# An antibody Fv against a helical face of ribosomal protein bS16

The most distinctive residue of this site was a glutamate at the start of a helix, where the heavy and light chains of the starting antibody converged. It belonged to the target, small ribosomal subunit protein bS16 from Bacteroidota, and lay between a short loop and a patch of nonpolar side chains. All structures here were computed, and every verdict on binding is a prediction from a modelled interface, not a measurement.

Target sequence: MAVKIRLQRHGSKKRPFYFIVVADARAPRDGKFIQKIGTYNPLGQPTAVQLDRQKALDWLQKGAQPTDTVRKILSYKGVLYLKHLLRGVSLGLFDEATAMSKFQKWHEEHEGSIRKKQEEAARARRPRKPMAPRRTEQKEEGN

Starting Fv: VH: QVQLQQSGAELVRPGTSVKVSCKASGYDFTGHSNEWIKQRPGQGLEWIGVIYIDNGNTNYNEKFRVKATLTADKSSSTAYMQLSSLTSDDSAVYFCARGSIKYWGQGTLVTVSA VL: DIVMTQAAPSVPVTPGESVSISCRSSKSLINMFGLIMLFWFLQRPGQSPQVLIYRASNRHSGVPDRFSGSGSGTAFTLRISRVEAEDVGVYYCMQNVEGTGTFGSGTRLEIK

Co-folded model of the target and the binder:
């Protein structure tokens, strides 16, 4: 049975919202699915993704084929990195604890990067303040 | 073959420190974590902590967070555990193990005696 | 902290028969990779512990196939069929699902 991981459209005509689902490849895009593993809101800032990483990884290991868009989502949420790390464990390159430590470091850096981008986007949208002249810049001395 | 060779038995006085070594061979030392376990005479196993050799980070059982300090030397493929402020409760056999705990050292007896 | 419970402190067995040793955890031992981080060890008298089973059901290299592990989530069993005299010792379960380890209290296997 060919199994896909794909987006299923929900929400309204001009405000799309997606389920991330595992489904039989022959099923209609917005029809029956085997399991919902997350949600994707393209209108969020930044784009909002909720994903069960463990379920996603499990389906990938069973041979489920993600669409190109879902693959990008899996990369963004670190599932492809989890898969890479699990392969390293199976090949004996490092132990399970080291793999977990590597993912935790990636995740902390990833969350920091997202927060930084959110702060930059928020600052870019602030209206400029009018410059108000001051008679003295402060009573601190130059000097 | 994977081996973990620990330093020999220690007889030490209360209030002092001791450092136990664990020399690894037969595997990529930096690819695996190193863990430490305590066993008092006639008692079970207590997990002390882990050191991740690749980056030097550590994680400890809270009971041992002040008592034990884990370090490693990549160039000699040797992990170390230092126990500080020794008391009679620290008298035990101490094991090192490779991560996933598949391979154990032979144990190091530490005896704290006045 | 995750508590590991081995309810039986000892289990008597007649050589040639089968025995099961139980272990329970206070929370799920499935990590972010989907791996069950539960391990079984045997400590024979006067020896270092040796691993028997890793990740709940996988025998370590050199462990006889009469040892098998099973279980999921929070309840685990080590089964030893056709027990031999060399199987005498203390059996420990252990977890490290979240980067800190915890051992069960041990179950001593004794020959009747």
């Amino acid at each position: 049975m060919a199994v896909k991981i794909r987006l299923q459209r929900h929400g309204s005509k001009k405000r799309p919202f997606y389920f991330i689902v595992v489904a039989d490849a022959r099923a209609p895009r917005d029809g029956k699915f085997i399991q919902k593993i997350g949600t994707y809101n393209p209108l969020g800032q930044p784009t909002a993704v909720q994903l069960d990483r463990q379920k996603a990884l499990d389906w990938l290991q069973k041979g489920a084929q993600p669409t190109d868009t879902v693959r990008k989502i899996l990369s963004y949420k670190g599932v492809l990195y989890l898969k890479h790390l699990l392969r390293g464990v199976s090949l004996g390159l490092f132990d399970e604890a080291t793999a977990m430590s590597k993912f935790q470091k990636w995740h902390e850096e990833h969350e920091g990067s997202i927060r930084k981008k959110q702060e930059e986007a928020a600052r870019a949208r602030r209206p400029r303040k009018p410059m108000a002249p001051r008679r003295t810049e402060q009573k601190e001395e130059g000097n | 073959q994977v081996q973990l060779q620990q330093s020999g038995a220690e007889l030490v006085r209360p209030g002092t420190s001791v450092k136990v070594s664990c020399k690894a061979s037969g595997y990529d030392f930096t690819g695996h974590s190193n863990e430490w376990i305590k066993q008092r005479p006639g008692q079970g196993l207590e997990w002390i902590g882990v050191i991740y050799i690749d980056n030097g980070n550590t994680n400890y059982n809270e009971k041992f967070r002040v008592k034990a300090t884990l370090t490693a030397d990549k160039s000699s493929s040797t992990a170390y555990m230092q126990l500080s402020s020794l008391t009679s409760d620290d008298s035990a056999v101490y094991f090192c193990a490779r991560g996933s705990i598949k391979y154990w050292g032979q144990g190091t007896l530490v005896t704290v005696s006045a | 902290d995750i508590v590991m419970t081995q309810a039986a402190p000892s289990v008597p067995v007649t050589p040639g028969e089968s025995v099961s040793i139980s272990c329970r955890s206070s929370k799920s031992l499935i990590n972010m990779f989907g791996l069950i981080m539960l391990f079984w060890f045997l400590q024979r008298p006067g020896q270092s512990p040796q691993v028997l089973i890793y990740r709940a059901s996988n025998r370590h290299s050199g462990v006889p196939d009469r040892f098998s592990g099973s279980g999921s989530g929070t309840a685990f069993t080590l089964r030893i069929s056709r027990v031999e005299a060399e199987d005498v010792g203390v059996y420990y379960c252990m977890q490290n699902v979240e980067g800190t380890g915890t051992f069960g209290s041990g179950t001593r296997l004794e020959i009747k």

Binder residues are marked HC for the heavy chain or LC for the light chain, and unmarked residues belong to the target. Numbering runs sequentially along each chain and follows no antibody scheme.

In the starting model the glutamate, E96, formed a hydrogen bond with HC S100 and a salt bridge with LC R55, while LC M37 rested against it. CDR-H1 met the loop at D95, CDR-H2 lay along the helix from A97 to K102, and CDR-L1 covered the nonpolar patch around L82, L86 and M100. Each round introduced mutations into the template, meaning the best design up to that point.

## The helix from E96 to S101

In round 1, HC Y52->V in CDR-H2 was predicted to strengthen binding. Valine lay against A97, T98 and S101 just as tyrosine had, so the ring was not needed to reach them. HC N55 gained a hydrogen bond to S101, while the backbone of HC S33 lost its bond to T98. The smaller side chain may have let the loop settle better against the helix. The mutation entered the template.

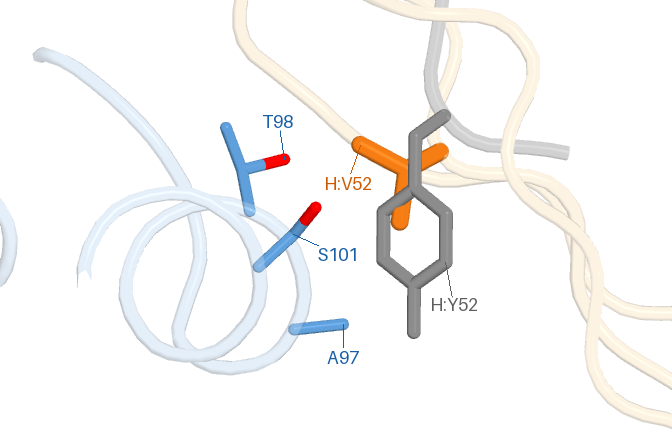
HC Y52->V is shown with the old side chain in gray, the new one in orange, and target A97, T98 and S101 in blue. These views use one predicted model apiece and draw its polar contacts as dashes; the text counts only contacts that most of the models share.

Round 2 tried LC R55->P in CDR-L2, which seemed to disfavor complex formation in the model relative to the template. Arginine had paired with the carboxylate of E96, whereas proline made no lasting contact with the target. Losing that charge partner was the likely cost, although proline may also have strained the loop. Arginine stayed.

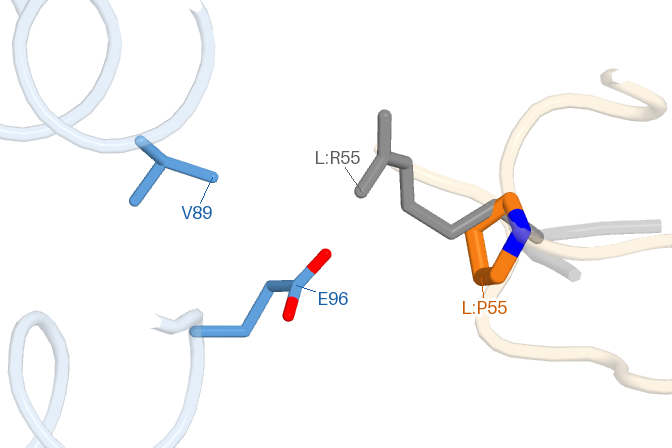
LC R55->P is shown with target V89 and E96.

## CDR-L1 and the neighbouring loops

With HC D28->W + LC I30->D + LC F33->V in round 3, the binder was expected to bind far less tightly. HC D28 had only grazed L93, and LC I30 had only grazed Q54, but LC F33 had nestled among L82, L85, L86, A99 and M100. Valine would fill much less of that hydrophobic surface, which made it the natural suspect. However, the variant could not be placed reliably on the target, and none of its mutations was tested alone. All were dropped.

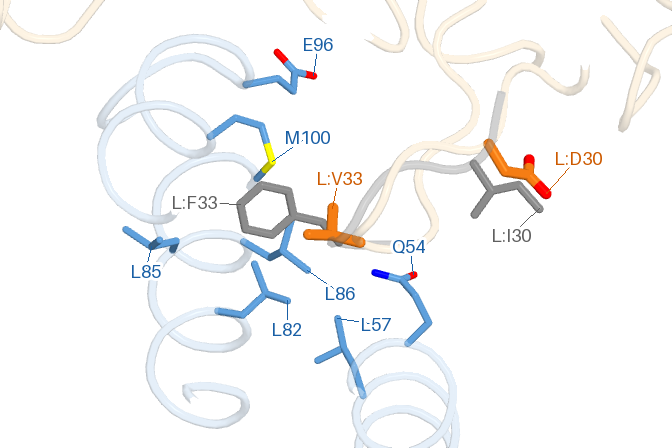
LC F33->V and LC I30->D are shown with target Q54, L57, L82, L85, L86, E96 and M100.

Round 4, HC K102->R + LC M32->I + LC G99->L, amounted to a predicted upgrade to binding. In CDR-H3, arginine formed a salt bridge with E96 where lysine had found no steady partner. LC I32 kept methionine's contacts with L82, M100 and F103 and added R53. In CDR-L3, leucine covered A97, M100 and S101, where glycine had merely brushed M100. LC N31 also settled against M100, while HC H32 lost touch with F94.

Better charge pairing and fuller nonpolar packing could both have helped, but the credit could not be divided. All three mutations were carried forward.

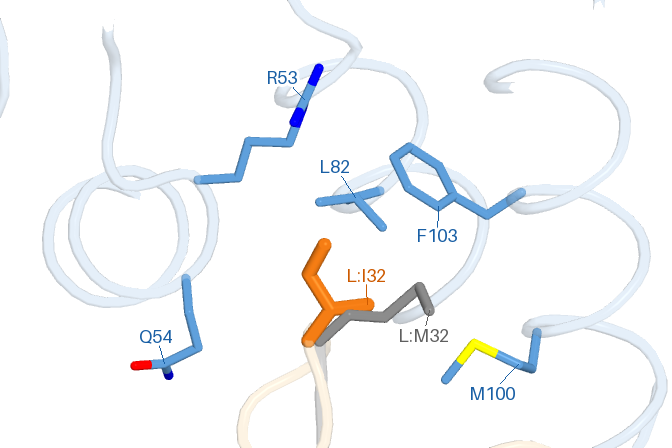
LC M32->I is shown with target R53, Q54, L82, M100 and F103.

In round 5, LC G34->P in CDR-L1 was predicted to weaken binding. Glycine had skimmed Q54 and proline only skimmed L57, but nearby LC I32 lost its contact with R53. Glycine allows backbone angles that proline cannot adopt, so a change in the shape of the loop was a plausible cause. The template kept glycine.

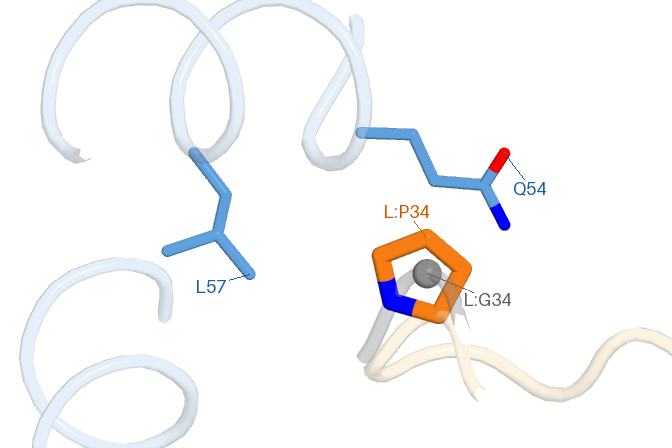
LC G34->P is shown with target Q54 and L57.

## Around D95 and M100

Round 6 combined HC S33->D + HC S100->R + LC N31->G, which in the model seemed to disfavor complex formation strongly. In the template, HC S33 hydrogen-bonded to D95 through backbone and side chain, HC S100 bonded to E96, and LC N31 lay against M100. The variant gave no dependable arrangement from which to read new contacts. An aspartate facing D95 could have been repelled, but crowding by arginine or a loosened CDR-L1 was also possible. The template was unchanged.

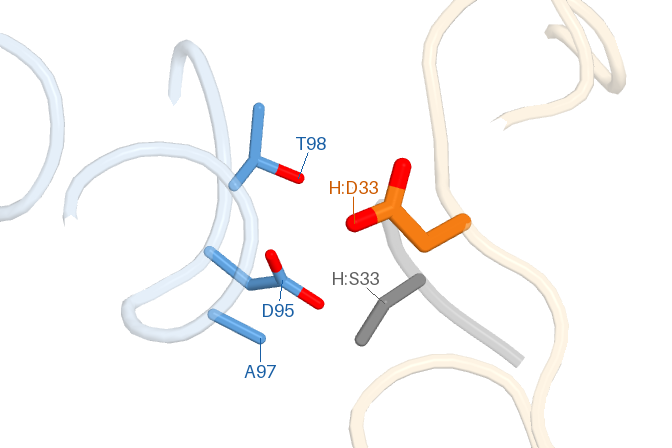
HC S33->D is shown with target D95, A97 and T98, with the variant superimposed on the template's pose.

With HC S33->R + HC N55->K + LC L35->V in round 7, much looser binding was expected. The original residues had supplied hydrogen bonds to D95 and S101 and packing against L86, respectively. Again the position of the Fv was too uncertain to interpret. Long cationic side chains may have fitted poorly where short polar ones had been, though this round could not single out a cause. None was kept.

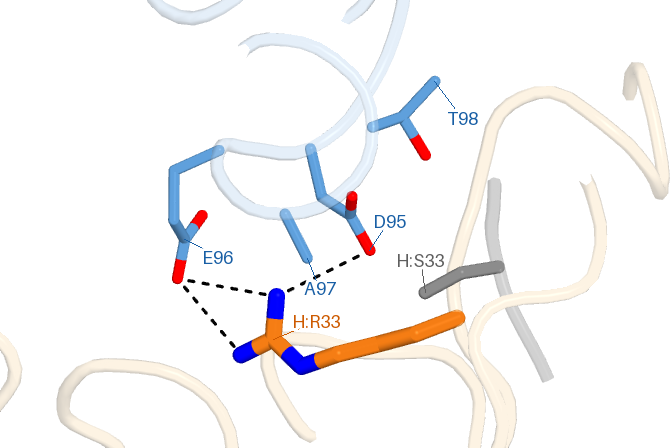
HC S33->R is shown with target D95, E96, A97 and T98.

Round 8, LC N31->V alone, came out as a large downgrade to predicted binding. Asparagine had rested on M100, whereas valine only grazed Q54. The effects reached the other chain: HC V52 lost contact with T98 and S101, and HC N57 lost a hydrogen bond to S101. A new backbone bond from HC G31 to T98 and renewed contact between HC H32 and F94 did not compensate. The pattern suggested that a branched, nonpolar residue here altered how the whole Fv was seated. Asparagine stayed.

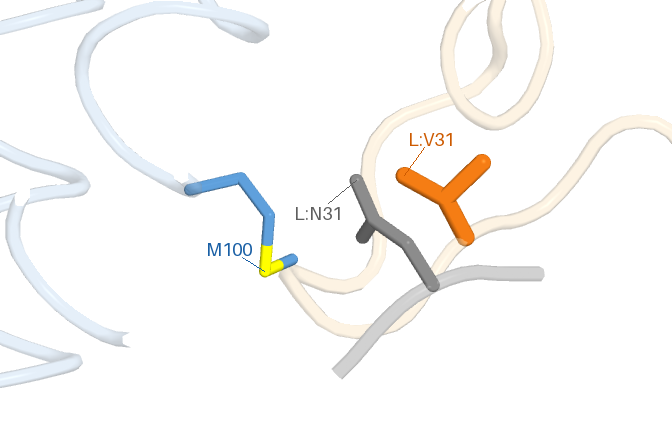
LC N31->V is shown with target M100.

Round 9 tried LC I32->E, which was computed to disfavor complex formation relative to the template. Glutamate still reached M100 and F103 but lost R53 and L82, while LC R55 gained packing against E96. No salt bridge formed with R53, so the mutation probably left an uncompensated charge on a largely nonpolar surface. Isoleucine was retained.

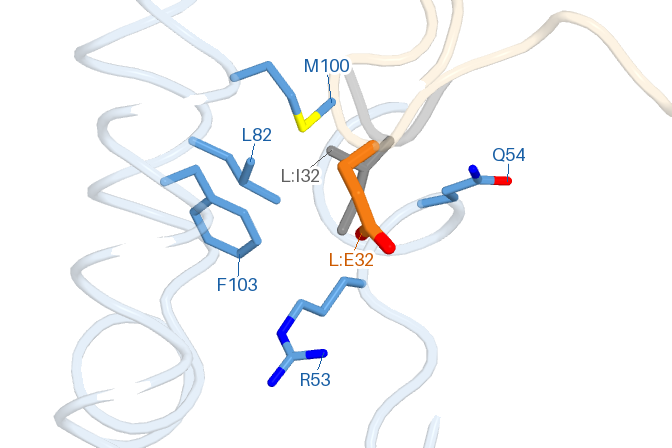
LC I32->E is shown with target R53, Q54, L82, M100 and F103.

With HC S33->F + LC I32->L + LC L35->N in round 10, the binder was expected to hold far less tightly. No trustworthy model of the complex emerged, leaving only the old contacts as a guide. Phenylalanine lacked the hydroxyl that had bonded to D95, and asparagine put a polar group where leucine had met L86. The swap of isoleucine for leucine beside L82 and F103 looked milder, but its own effect was unknown. The set was discarded.

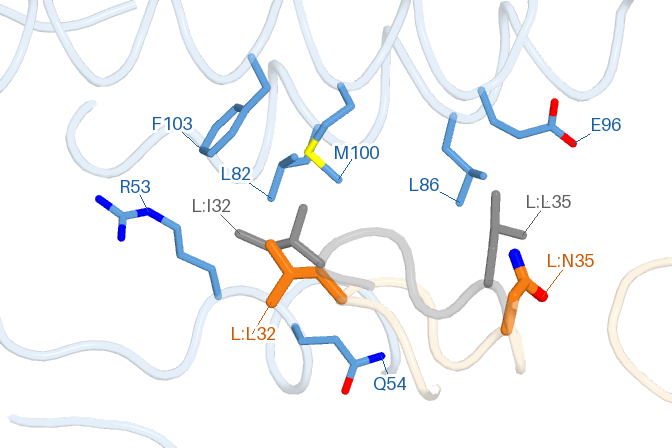
LC I32->L and LC L35->N are shown with target R53, Q54, L82, L86, E96, M100 and F103, with the variant superimposed on the template's pose.

## The polar contacts of the heavy chain

In round 11, HC N55->D in CDR-H2 was predicted to leave binding about as it was. Aspartate preserved the hydrogen bond to S101 and added packing and a salt bridge with K105. The contacts alone did not explain the lack of gain, although exposed ion pairs often barely repay the cost of shedding water. The template kept asparagine.

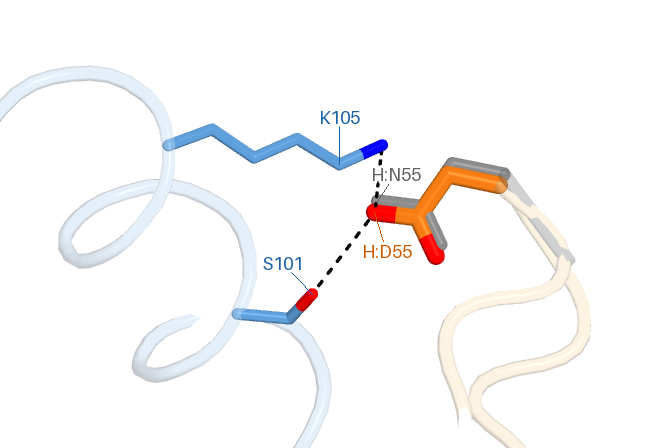
HC N55->D is shown with target S101 and K105.

Round 12 tried HC R102->Y, which seemed to leave modelled complex formation essentially unaffected. The salt bridge with E96 became a hydrogen bond to the same residue. A positive charge was apparently dispensable here, perhaps because LC R55 already supplied one. Arginine remained.

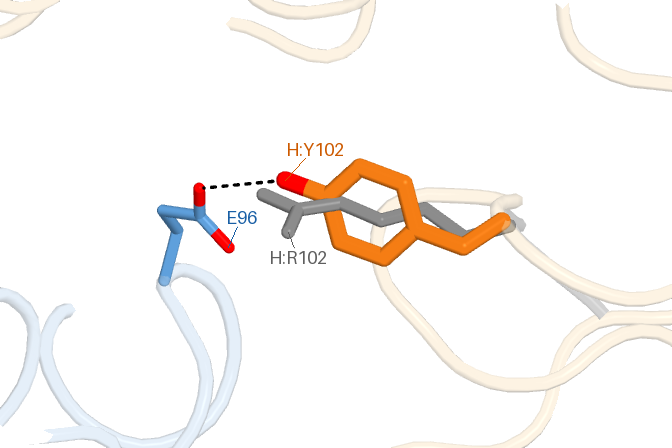
HC R102->Y is shown with target E96.

With HC G31->N in round 13, the binder was expected to bind about as tightly as before. The main-chain hydrogen bond between this CDR-H1 position and D95 survived, and the new side chain bonded to the backbone of L93 and leaned on F94. Those additions brought no clear benefit, for reasons the contacts did not reveal. Glycine stayed.

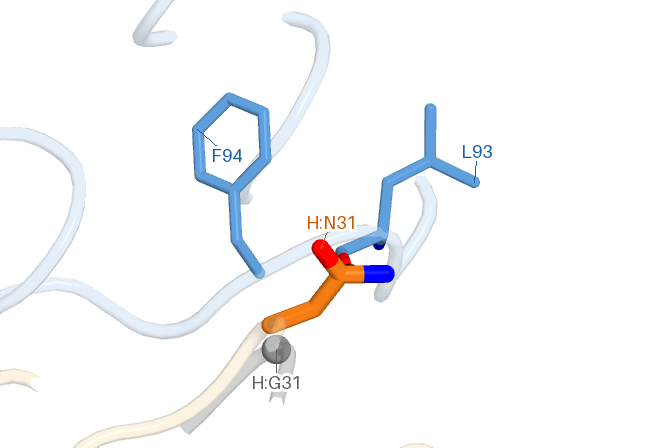
HC G31->N is shown with target L93 and F94.

Round 14, HC S33->R on its own, was a large downgrade to predicted binding. Arginine kept the backbone bond to D95, replaced serine's side-chain hydrogen bond with a salt bridge, and touched A97. Elsewhere, however, HC N57 lost S101, HC R102 lost its salt bridge with E96, and LC N31 came away from M100. Making room for the long side chain probably displaced the other loops, despite the attractive charge. This mutation could therefore have been enough to explain round 7. Serine was retained.

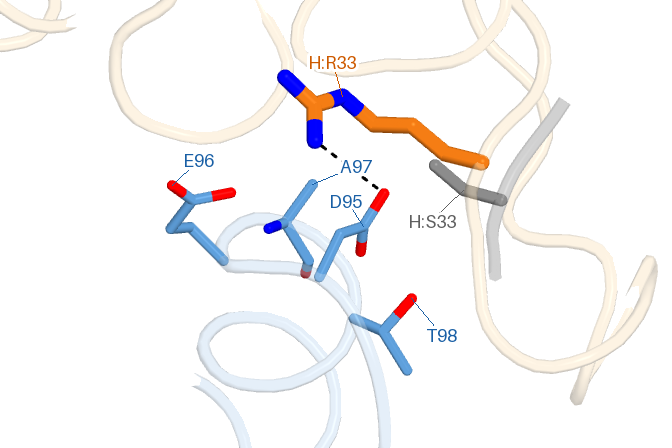
HC S33->R is shown beside target D95, E96, A97 and T98.

## The whole interface

The best design was the template from round 4, carrying HC Y52->V + HC K102->R + LC M32->I + LC G99->L. It was predicted to bind far better than the starting Fv, and its interface was modelled with confidence.

Final Fv: VH: QVQLQQSGAELVRPGTSVKVSCKASGYDFTGHSNEWIKQRPGQGLEWIGVIVIDNGNTNYNEKFRVKATLTADKSSSTAYMQLSSLTSDDSAVYFCARGSIRYWGQGTLVTVSA VL: DIVMTQAAPSVPVTPGESVSISCRSSKSLINIFGLIMLFWFLQRPGQSPQVLIYRASNRHSGVPDRFSGSGSGTAFTLRISRVEAEDVGVYYCMQNVELTGTFGSGTRLEIK

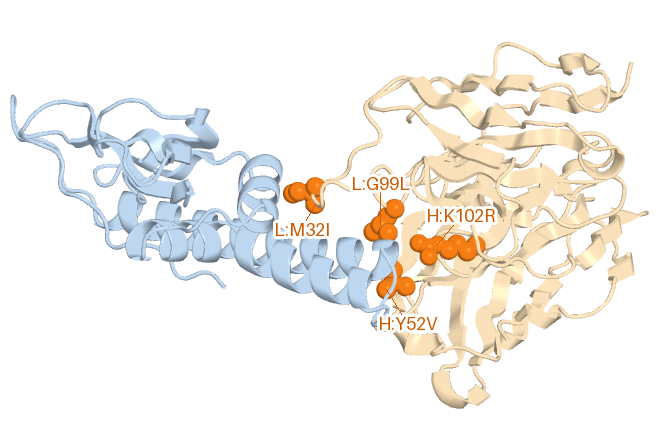
The final complex is shown with the target in pale blue, the binder in pale orange, and the side chains that differ from the start as orange spheres.

The predictions favored a binder that met the acidic pair with well-fitting polar groups. At D95, that meant a small hydrogen-bonding residue, HC S33. At E96, it meant the salt bridge from LC R55, accompanied by HC S100 and either arginine or tyrosine at HC 102. Along the helix, compact valine was preferred to tyrosine at HC 52, asparagine and aspartate served about equally at HC 55, and HC D54 paired with K102.

Over the nonpolar surface around L82, L86 and M100, the favored design used hydrophobic LC I32, LC F33, LC L35 and LC L99, although only the first of these positions was probed alone. The predictions argued against bulk at HC 33, a negative charge at LC 32, proline at LC 34 or LC 55, and valine in place of LC N31. They gave little reward to extra contacts at the rim, and favored side chains that let both chains stay seated on the target together.